# Side-chain recognition between a minibinder and a Streptomyces cold shock domain-containing protein

Target sequence: MPEGRVVSFDSVHGYGFVSRPSGEDAFMHANDILCDRHLITPGVPVQFEETESERGLRAFNVRPLPQEPSAGTAGTTSAAADRRVTSAELLQEFTDAIIFCAPSVTAAQIARLRERLLRVARGHGWVPD

Starting binder sequence: SEEEDIEAAKIEQEYVKLARKEPERSFKSLLKEMVDALEEKGYDPVIPILNFSLAVLIWRASQ

The predicted pose of the binder on its target:
């Protein structure tokens, strides 16, 4: 039974990827997740089944694993005071990069992406504020 | 389409891996390459931009 970690998950559009200990990452759709999708966040260890299609490797029956070697690891809530990035710093770098790298993206899209970036980062505790 | 979303997600995933393998490369440089690759194939870069940014900026800040 394949096991891996969530690489990414876009809860709005309902897709993401899971990593594998070896081989290519597998695509997952929200409909293939067997738990509350809120629990499927980057870094979470998961167990899944996989199938190969012309579009590539796809994961299904995705569920979080109770065995988590990082349990008790200094997580994002650590008091180590190595505050990596604030929400303001994240937004600034994100926005500057989009403006420079993706001129086809409209201002309305940038505003929506900024809101989504913050919502995800805050929901997972990746930023302190 | 769903097919295009899957293909775009694969390209995104390749660049996330590259960003982790080559931490000396700037976020902007890698983002530009990913966006160029997506647009060359005619794929919408918007969602990959979001996912790539989360995966890379947060990960690098935690290193």
């Amino acid at each position: 039974m394949p096991e891996g970690r969530v690489v990414s998950f876009d809860s709005v559009h309902g897709y993401g990827f899971v990593s594998r200990p070896s081989g290519e990452d597998a695509f997952m759709h929200a409909n293939d997740i067997l738990c509350d999708r809120h629990l499927i966040t980057p870094g979470v260890p998961v167990q899944f089944e996989e199938t190969e299609s012309e579009r590539g490797l796809r994961a299904f029956n995705v569920r979080p694993l109770p065995q988590e070697p990082s349990a008790g690891t200094a997580g994002t809530t650590s008091a180590a005071a190595d505050r990596r990035v604030t929400s303001a710093e994240l937004l600034q770098e994100f926005t500057d990069a989009i403006i420079f790298c993706a001129p086809s993206v409209t201002a309305a899209q940038i505003a929506r992406l900024r809101e989504r970036l913050l919502r995800v980062a805050r929901g997972h505790g990746w930023v302190p504020d | 389409s769903e097919e295009e979303d899957i293909e775009a997600a694969k390209i995104e995933q390749e660049y996330v891996k590259l960003a982790r393998k080559e931490p000396e490369r700037s976020f902007k440089s890698l983002l530009k390459e990913m966006v160029d690759a997506l647009e060359e194939k005619g794929y919408d870069p918007v969602i990959p931009i979001l996912n790539f940014s989360l995966a890379v900026l947060i990960w690098r800040a935690s290193q």

The target was a cold shock domain-containing protein from an unclassified Streptomyces. Its site combined a strand surface, including Val7, Asp10, Tyr15 and Phe17, with a largely hydrophobic helical surface, including Phe94, Ala97, Leu113, Leu117 and Val120. The 63-residue binder laid helix 1 against the strands and helix 2 against the helical surface, while helix 3 reached both.

All structures and binding outcomes here were computed, not measured. Each variant was made from the current lead, the best design up to that point, and mutation names always refer to the binder.

## 1. p.Leu54Asp

With p.Leu54Asp, the binder was predicted to bind the target less readily than the starting design. The leucine in helix 3 had rested against target Leu117 and Val120, whereas the aspartate variant could not be placed reliably. Burying a carboxylate among hydrocarbon side chains was probably costly. The starting design remained the lead.

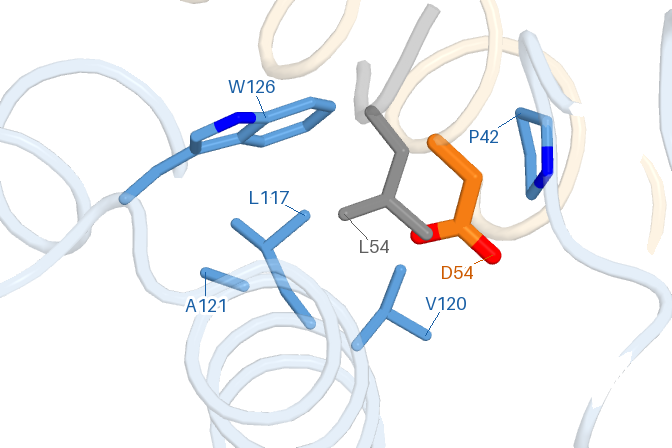
The p.Leu54Asp site, with the old side chain gray, the new one orange, and target residues including Leu117 and Val120 blue. Each close-up shows one of several predicted models, with close polar atoms joined by dashes; the text counts only contacts that most of the models share.

## 2. p.Gln13His

Carrying p.Gln13His, the binder was predicted to bind better than the current lead. Like the glutamine before it, this helix 1 histidine lay against target Phe17 and hydrogen-bonded to target Asp25, but it also reached target Val7. The ring seemed to add packing without sacrificing the polar interaction. The mutation was carried forward.

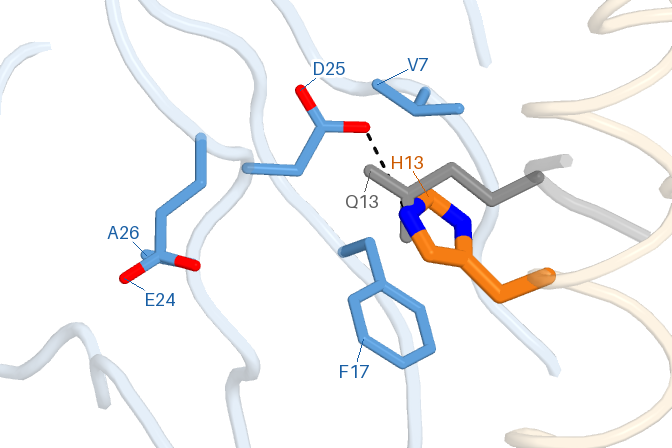
The p.Gln13His site with target Val7, Phe17 and Asp25.

## 3. p.Ala55Trp

The p.Ala55Trp variant was expected to bind more weakly than the current lead. In helix 3, tryptophan kept alanine's contact with target Val7 and added a hydrogen bond to that residue's backbone. Contacts shifted elsewhere, however: target Phe94 lost binder Ile49 and gained binder Phe27 and Leu57. The bulky indole may have unsettled the wider fit, and alanine was retained.

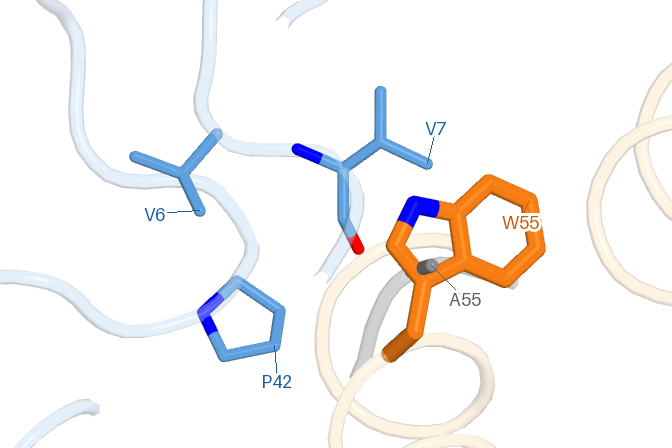
The p.Ala55Trp site with target Val6, Val7 and Pro42.

## 4. p.Glu40Lys

Here p.Glu40Lys kept predicted binding about steady. Neither side chain made a lasting contact with the target from this helix 2 position, which probably explained why a charge reversal mattered so little. The lead was unchanged.

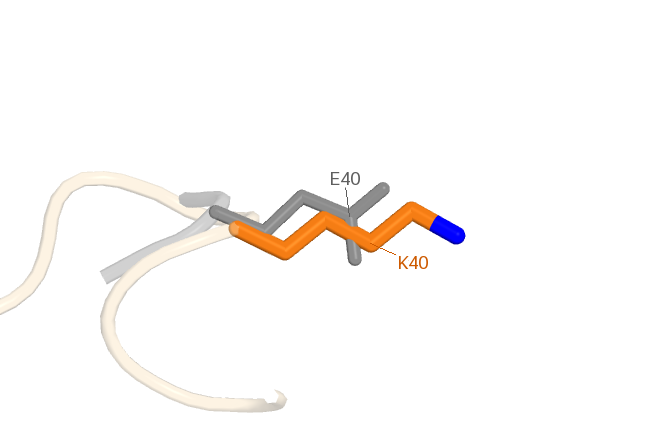
The p.Glu40Lys site, with no target residue near enough to draw.

## 5. p.Arg20Asn

The p.Arg20Asn mutation rendered the modelled binder neither clearly more nor less potent at binding. The helix 1 arginine had formed a salt bridge with target Asp25, while asparagine found no regular partner. Either the bridge contributed little or small contact shifts elsewhere offset its loss. The mutation was not adopted.

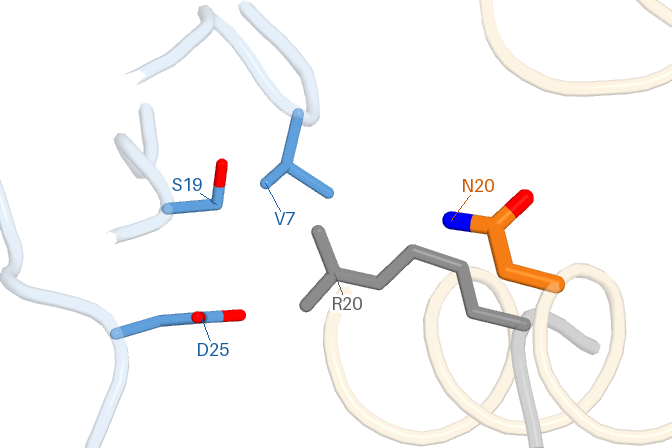
The p.Arg20Asn site with target Val7, Ser19 and Asp25.

## 6. p.Arg20Val

Given p.Arg20Val, the binder was predicted to bind much as before. Valine also gave up the bridge to target Asp25 and made no persistent contact of its own. Tolerance of both a polar and a nonpolar replacement suggested that this ion pair was dispensable, although arginine stayed in the lead.

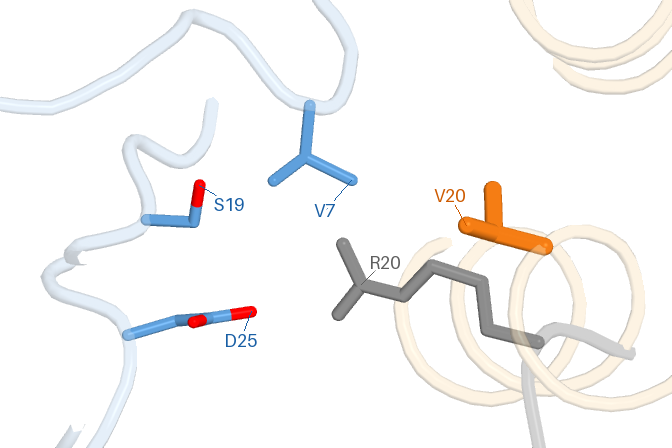
The p.Arg20Val site with target Val7, Ser19 and Asp25.

## 7. p.Ile47Glu

Carrying p.Ile47Glu, the binder was predicted to bind far better than the current lead. The helix 3 isoleucine had touched target Asp10 and Val12. Glutamate lay against target Val12 and His13 and formed a salt bridge with target Arg116, while binder Asn51 gained a hydrogen bond to target Asp10.

These polar pairings apparently outweighed the cost of having binder Glu47 and Glu12 near the like charge of target Asp10. This variant became the lead.

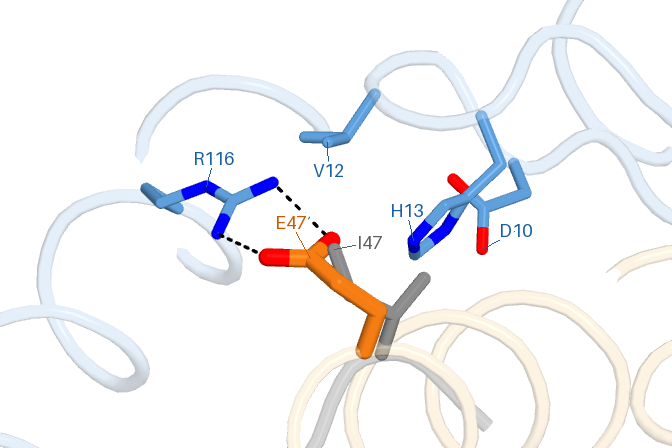
The p.Ile47Glu site with target Asp10, Val12, His13 and Arg116.

## 8. p.Asp5His

The p.Asp5His variant was expected to bind less tightly than the current lead. The helix 1 aspartate had sat against target His13 and Tyr15. Histidine preserved both contacts and even added a hydrogen bond to target His13, so the contacts did not explain the decline. Aspartate was kept.

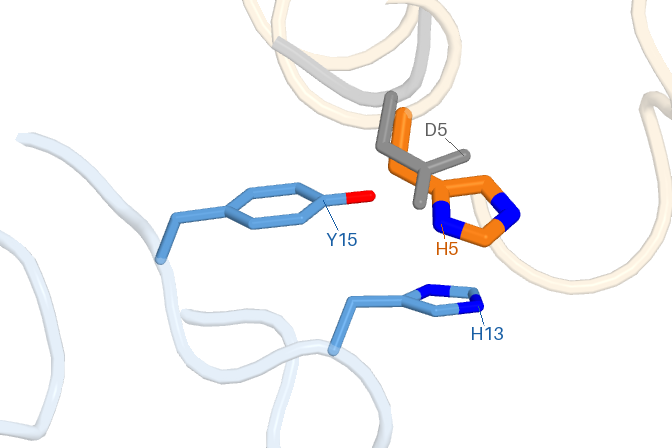
The p.Asp5His site with target His13 and Tyr15.

## 9. p.Lys10Gln

Here p.Lys10Gln left computed binding roughly level. Lysine in helix 1 had only grazed target Phe17 and Arg55, and glutamine did the same. Neither flexible polar chain appeared to engage this surface much, and the lead stood.

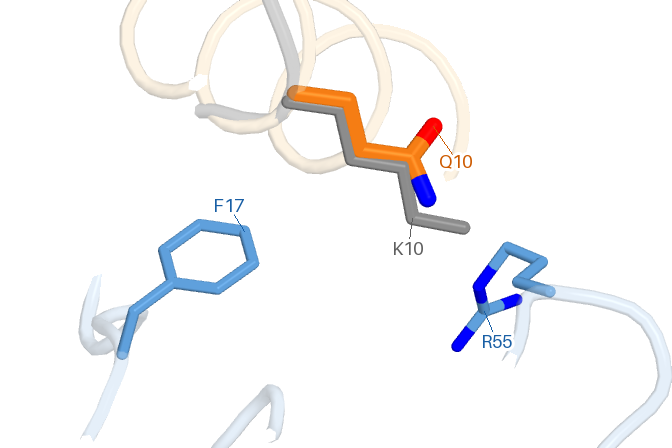
The p.Lys10Gln site with target Phe17 and Arg55.

## 10. p.Glu47Leu

The p.Glu47Leu mutation rendered the binder far less potent in predicted binding. Leucine still touched target Val12 but lost the contact with target His13 and the salt bridge to target Arg116. Relief of the like-charge pairing with target Asp10 evidently did not compensate. Together with the isoleucine result, this pointed to the importance of the carboxylate, which was retained.

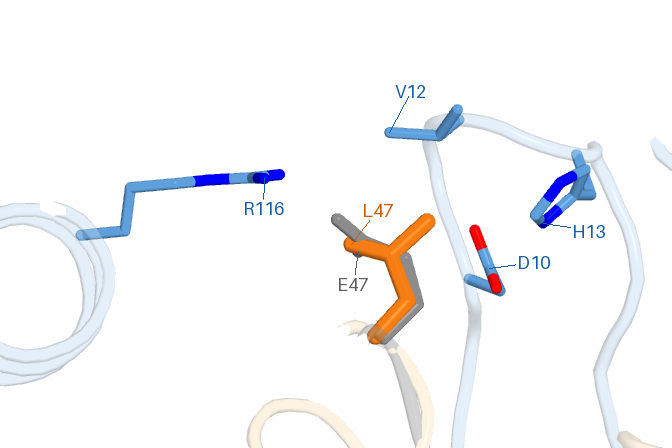
The p.Glu47Leu site with target Asp10, Val12, His13 and Arg116.

## 11. p.Asn51Trp

With p.Asn51Trp, the binder was predicted to engage the target less readily. Both side chains hydrogen-bonded to target Asp10 from helix 3, and tryptophan also reached target Val120. Neighbouring binder Leu50, however, lost contact with target Leu113, suggesting that the large ring disturbed adjacent packing. The variant was set aside.

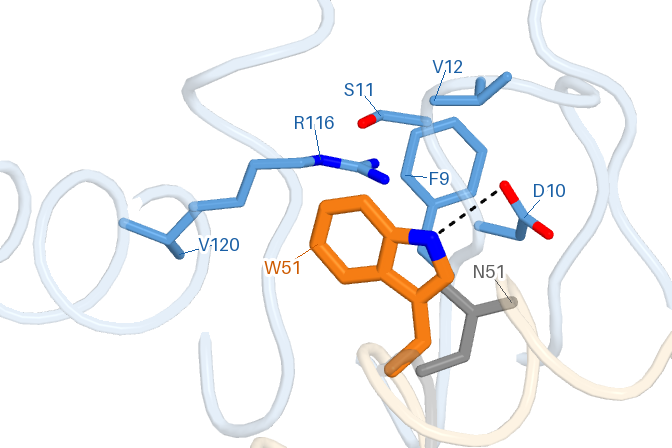
The p.Asn51Trp site with target Asp10, Arg116 and Val120.

## 12. p.Lys32Tyr

Carrying p.Lys32Tyr, the modelled binder bound about as well as the current lead. Tyrosine leaned on target Cys101 from helix 2, just as lysine had. The ring apparently offered nothing beyond lysine's aliphatic stem, and lysine remained.

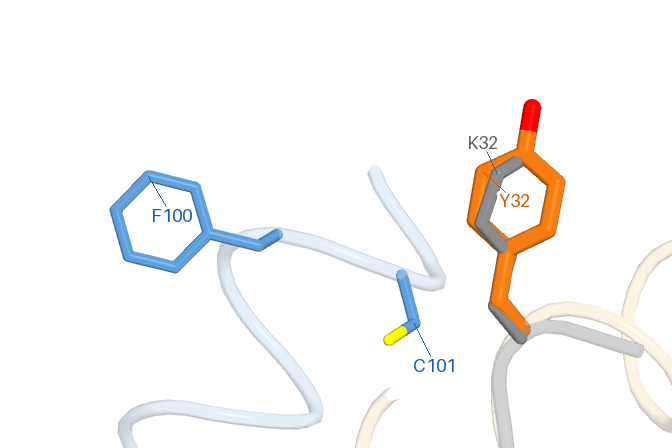
The p.Lys32Tyr site with target Phe100 and Cys101.

## 13. p.His13Met

The p.His13Met variant was expected to bind far more weakly than the current lead. Methionine stayed against target Phe17 and Asp25 but lost both the hydrogen bond to that aspartate and the contact with target Val7. Glutamine had supplied one of these interactions and histidine both, so the position seemed to favor a donor that also packed well. Histidine was kept.

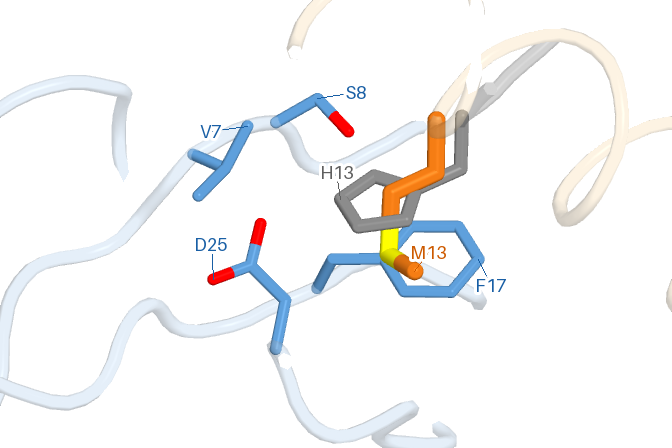
The p.His13Met site with target Val7, Phe17 and Asp25.

## 14. p.Leu54Trp

Here p.Leu54Trp lowered predicted binding sharply. Tryptophan maintained leucine's contacts with target Leu117 and Val120 and added target Pro42, so no lost contact accounted for the drop. Read alongside the aspartate variant, the result suggested a hydrophobic pocket with limited room. Leucine stayed.

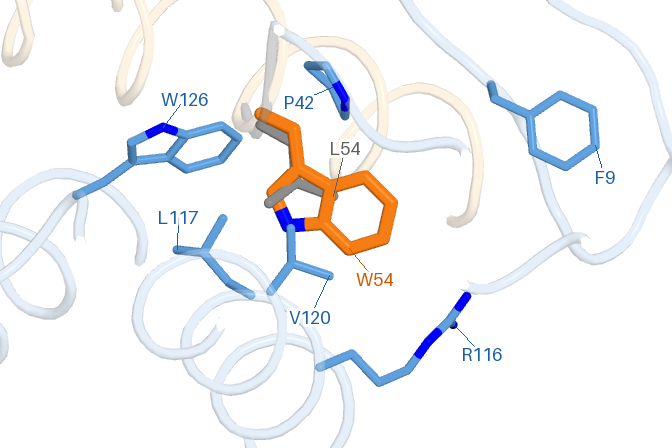
The p.Leu54Trp site with target Pro42, Leu117 and Val120.

## 15. p.Asp5Val

The p.Asp5Val mutation made the modelled binder less potent at binding. Valine touched target His13 and Tyr15 as aspartate had, leaving the contacts uninformative again. Both replacements tried here removed a negative charge, so an electrostatic contribution was possible. The lead kept its aspartate.

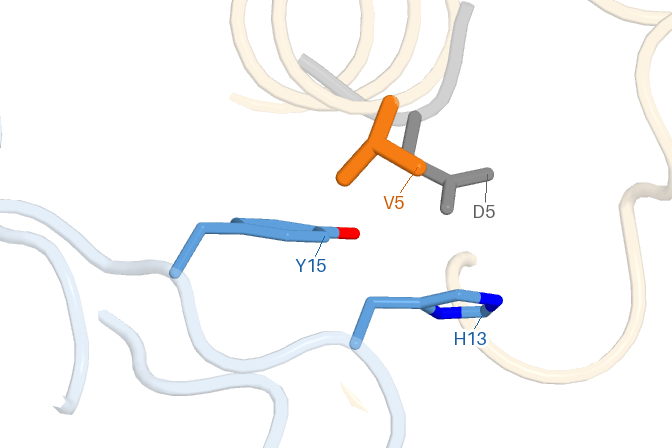
The p.Asp5Val site with target His13 and Tyr15.

## 16. p.Lys10Phe

Bearing p.Lys10Phe, the binder was predicted to bind the target more readily. Where lysine had made only glancing contact, phenylalanine settled against target Phe17, Phe27 and Arg55, and binder Ile6 also reached that arginine. Aromatic rings pack well against other rings and against guanidinium groups, which plausibly explained the gain. The mutation joined the lead.

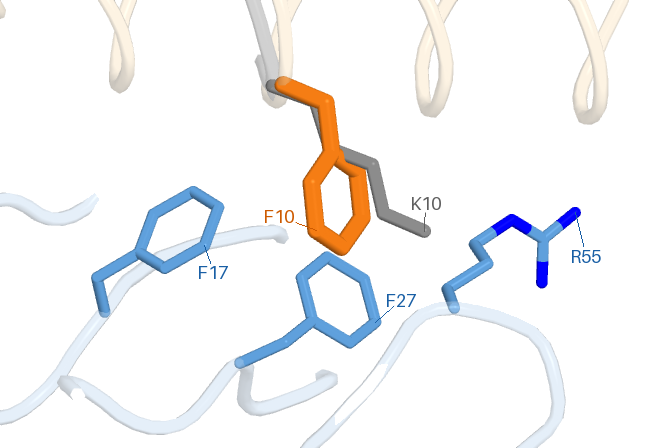
The p.Lys10Phe site with target Phe17, Phe27 and Arg55.

## 17. p.Ile58Ala

Carrying p.Ile58Ala, the binder was computed to bind better than the current lead. Alanine preserved isoleucine's contacts with target Pro42 and Trp126, and binder Ala61 now met that tryptophan too. The smaller side chain may have let the end of helix 3 sit closer. This mutation was also carried forward.

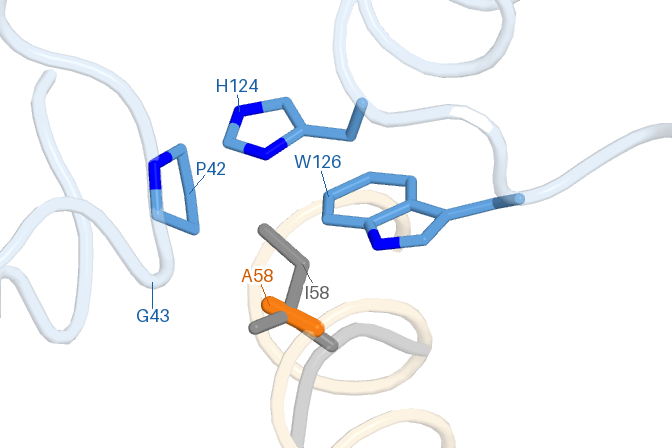
The p.Ile58Ala site with target Pro42 and Trp126.

## 18. p.Phe10Tyr

The p.Phe10Tyr variant was expected to bind about as tightly as the current lead. Tyrosine reproduced the contacts with target Phe17, Phe27 and Arg55, suggesting that the ring mattered and the hydroxyl added little. Phenylalanine was retained.

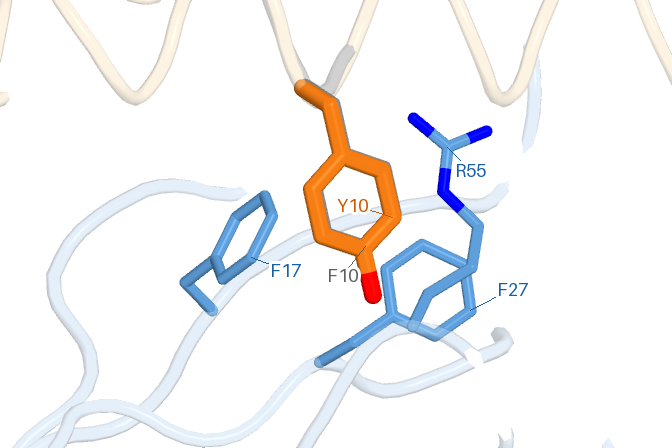
The p.Phe10Tyr site with target Phe17, Phe27 and Arg55.

## The resulting design

The best design combined p.Lys10Phe, p.Gln13His, p.Ile47Glu and p.Ile58Ala. It was predicted to bind far better than the starting design, and its interface was modelled with confidence.

Final binder sequence: SEEEDIEAAFIEHEYVKLARKEPERSFKSLLKEMVDALEEKGYDPVEPILNFSLAVLAWRASQ

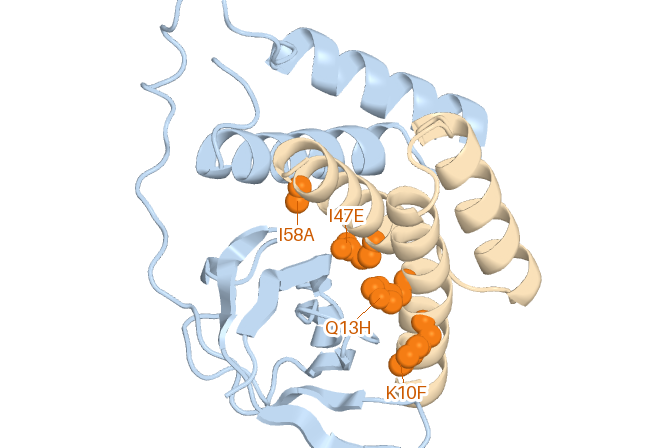
The whole final complex, with the target pale blue, the binder pale orange, and side chains that differ from the start as orange spheres.

## What the target wanted from a binder

On binder helix 3, the predictions most strongly favored glutamate at position 47, paired with target Arg116, and leucine at 54, against target Leu117 and Val120. On helix 1, they favored histidine at 13 beside target Asp25, an aromatic ring at 10 against target Phe17, Phe27 and Arg55, and, for less clear reasons, aspartate at 5. Binder Leu31, Ile49, Leu50 and Leu57 supplied further hydrophobic packing but were never varied, while positions 20, 32 and 40 tolerated the replacements tried.

The predictions disfavored aliphatic residues at binder position 47, methionine at 13, and either a carboxylate or a bulky ring at 54. Along helix 3 they generally favored modest size: tryptophan fared worse at 51, 54 and 55 despite making new contacts, and alanine outperformed isoleucine at 58.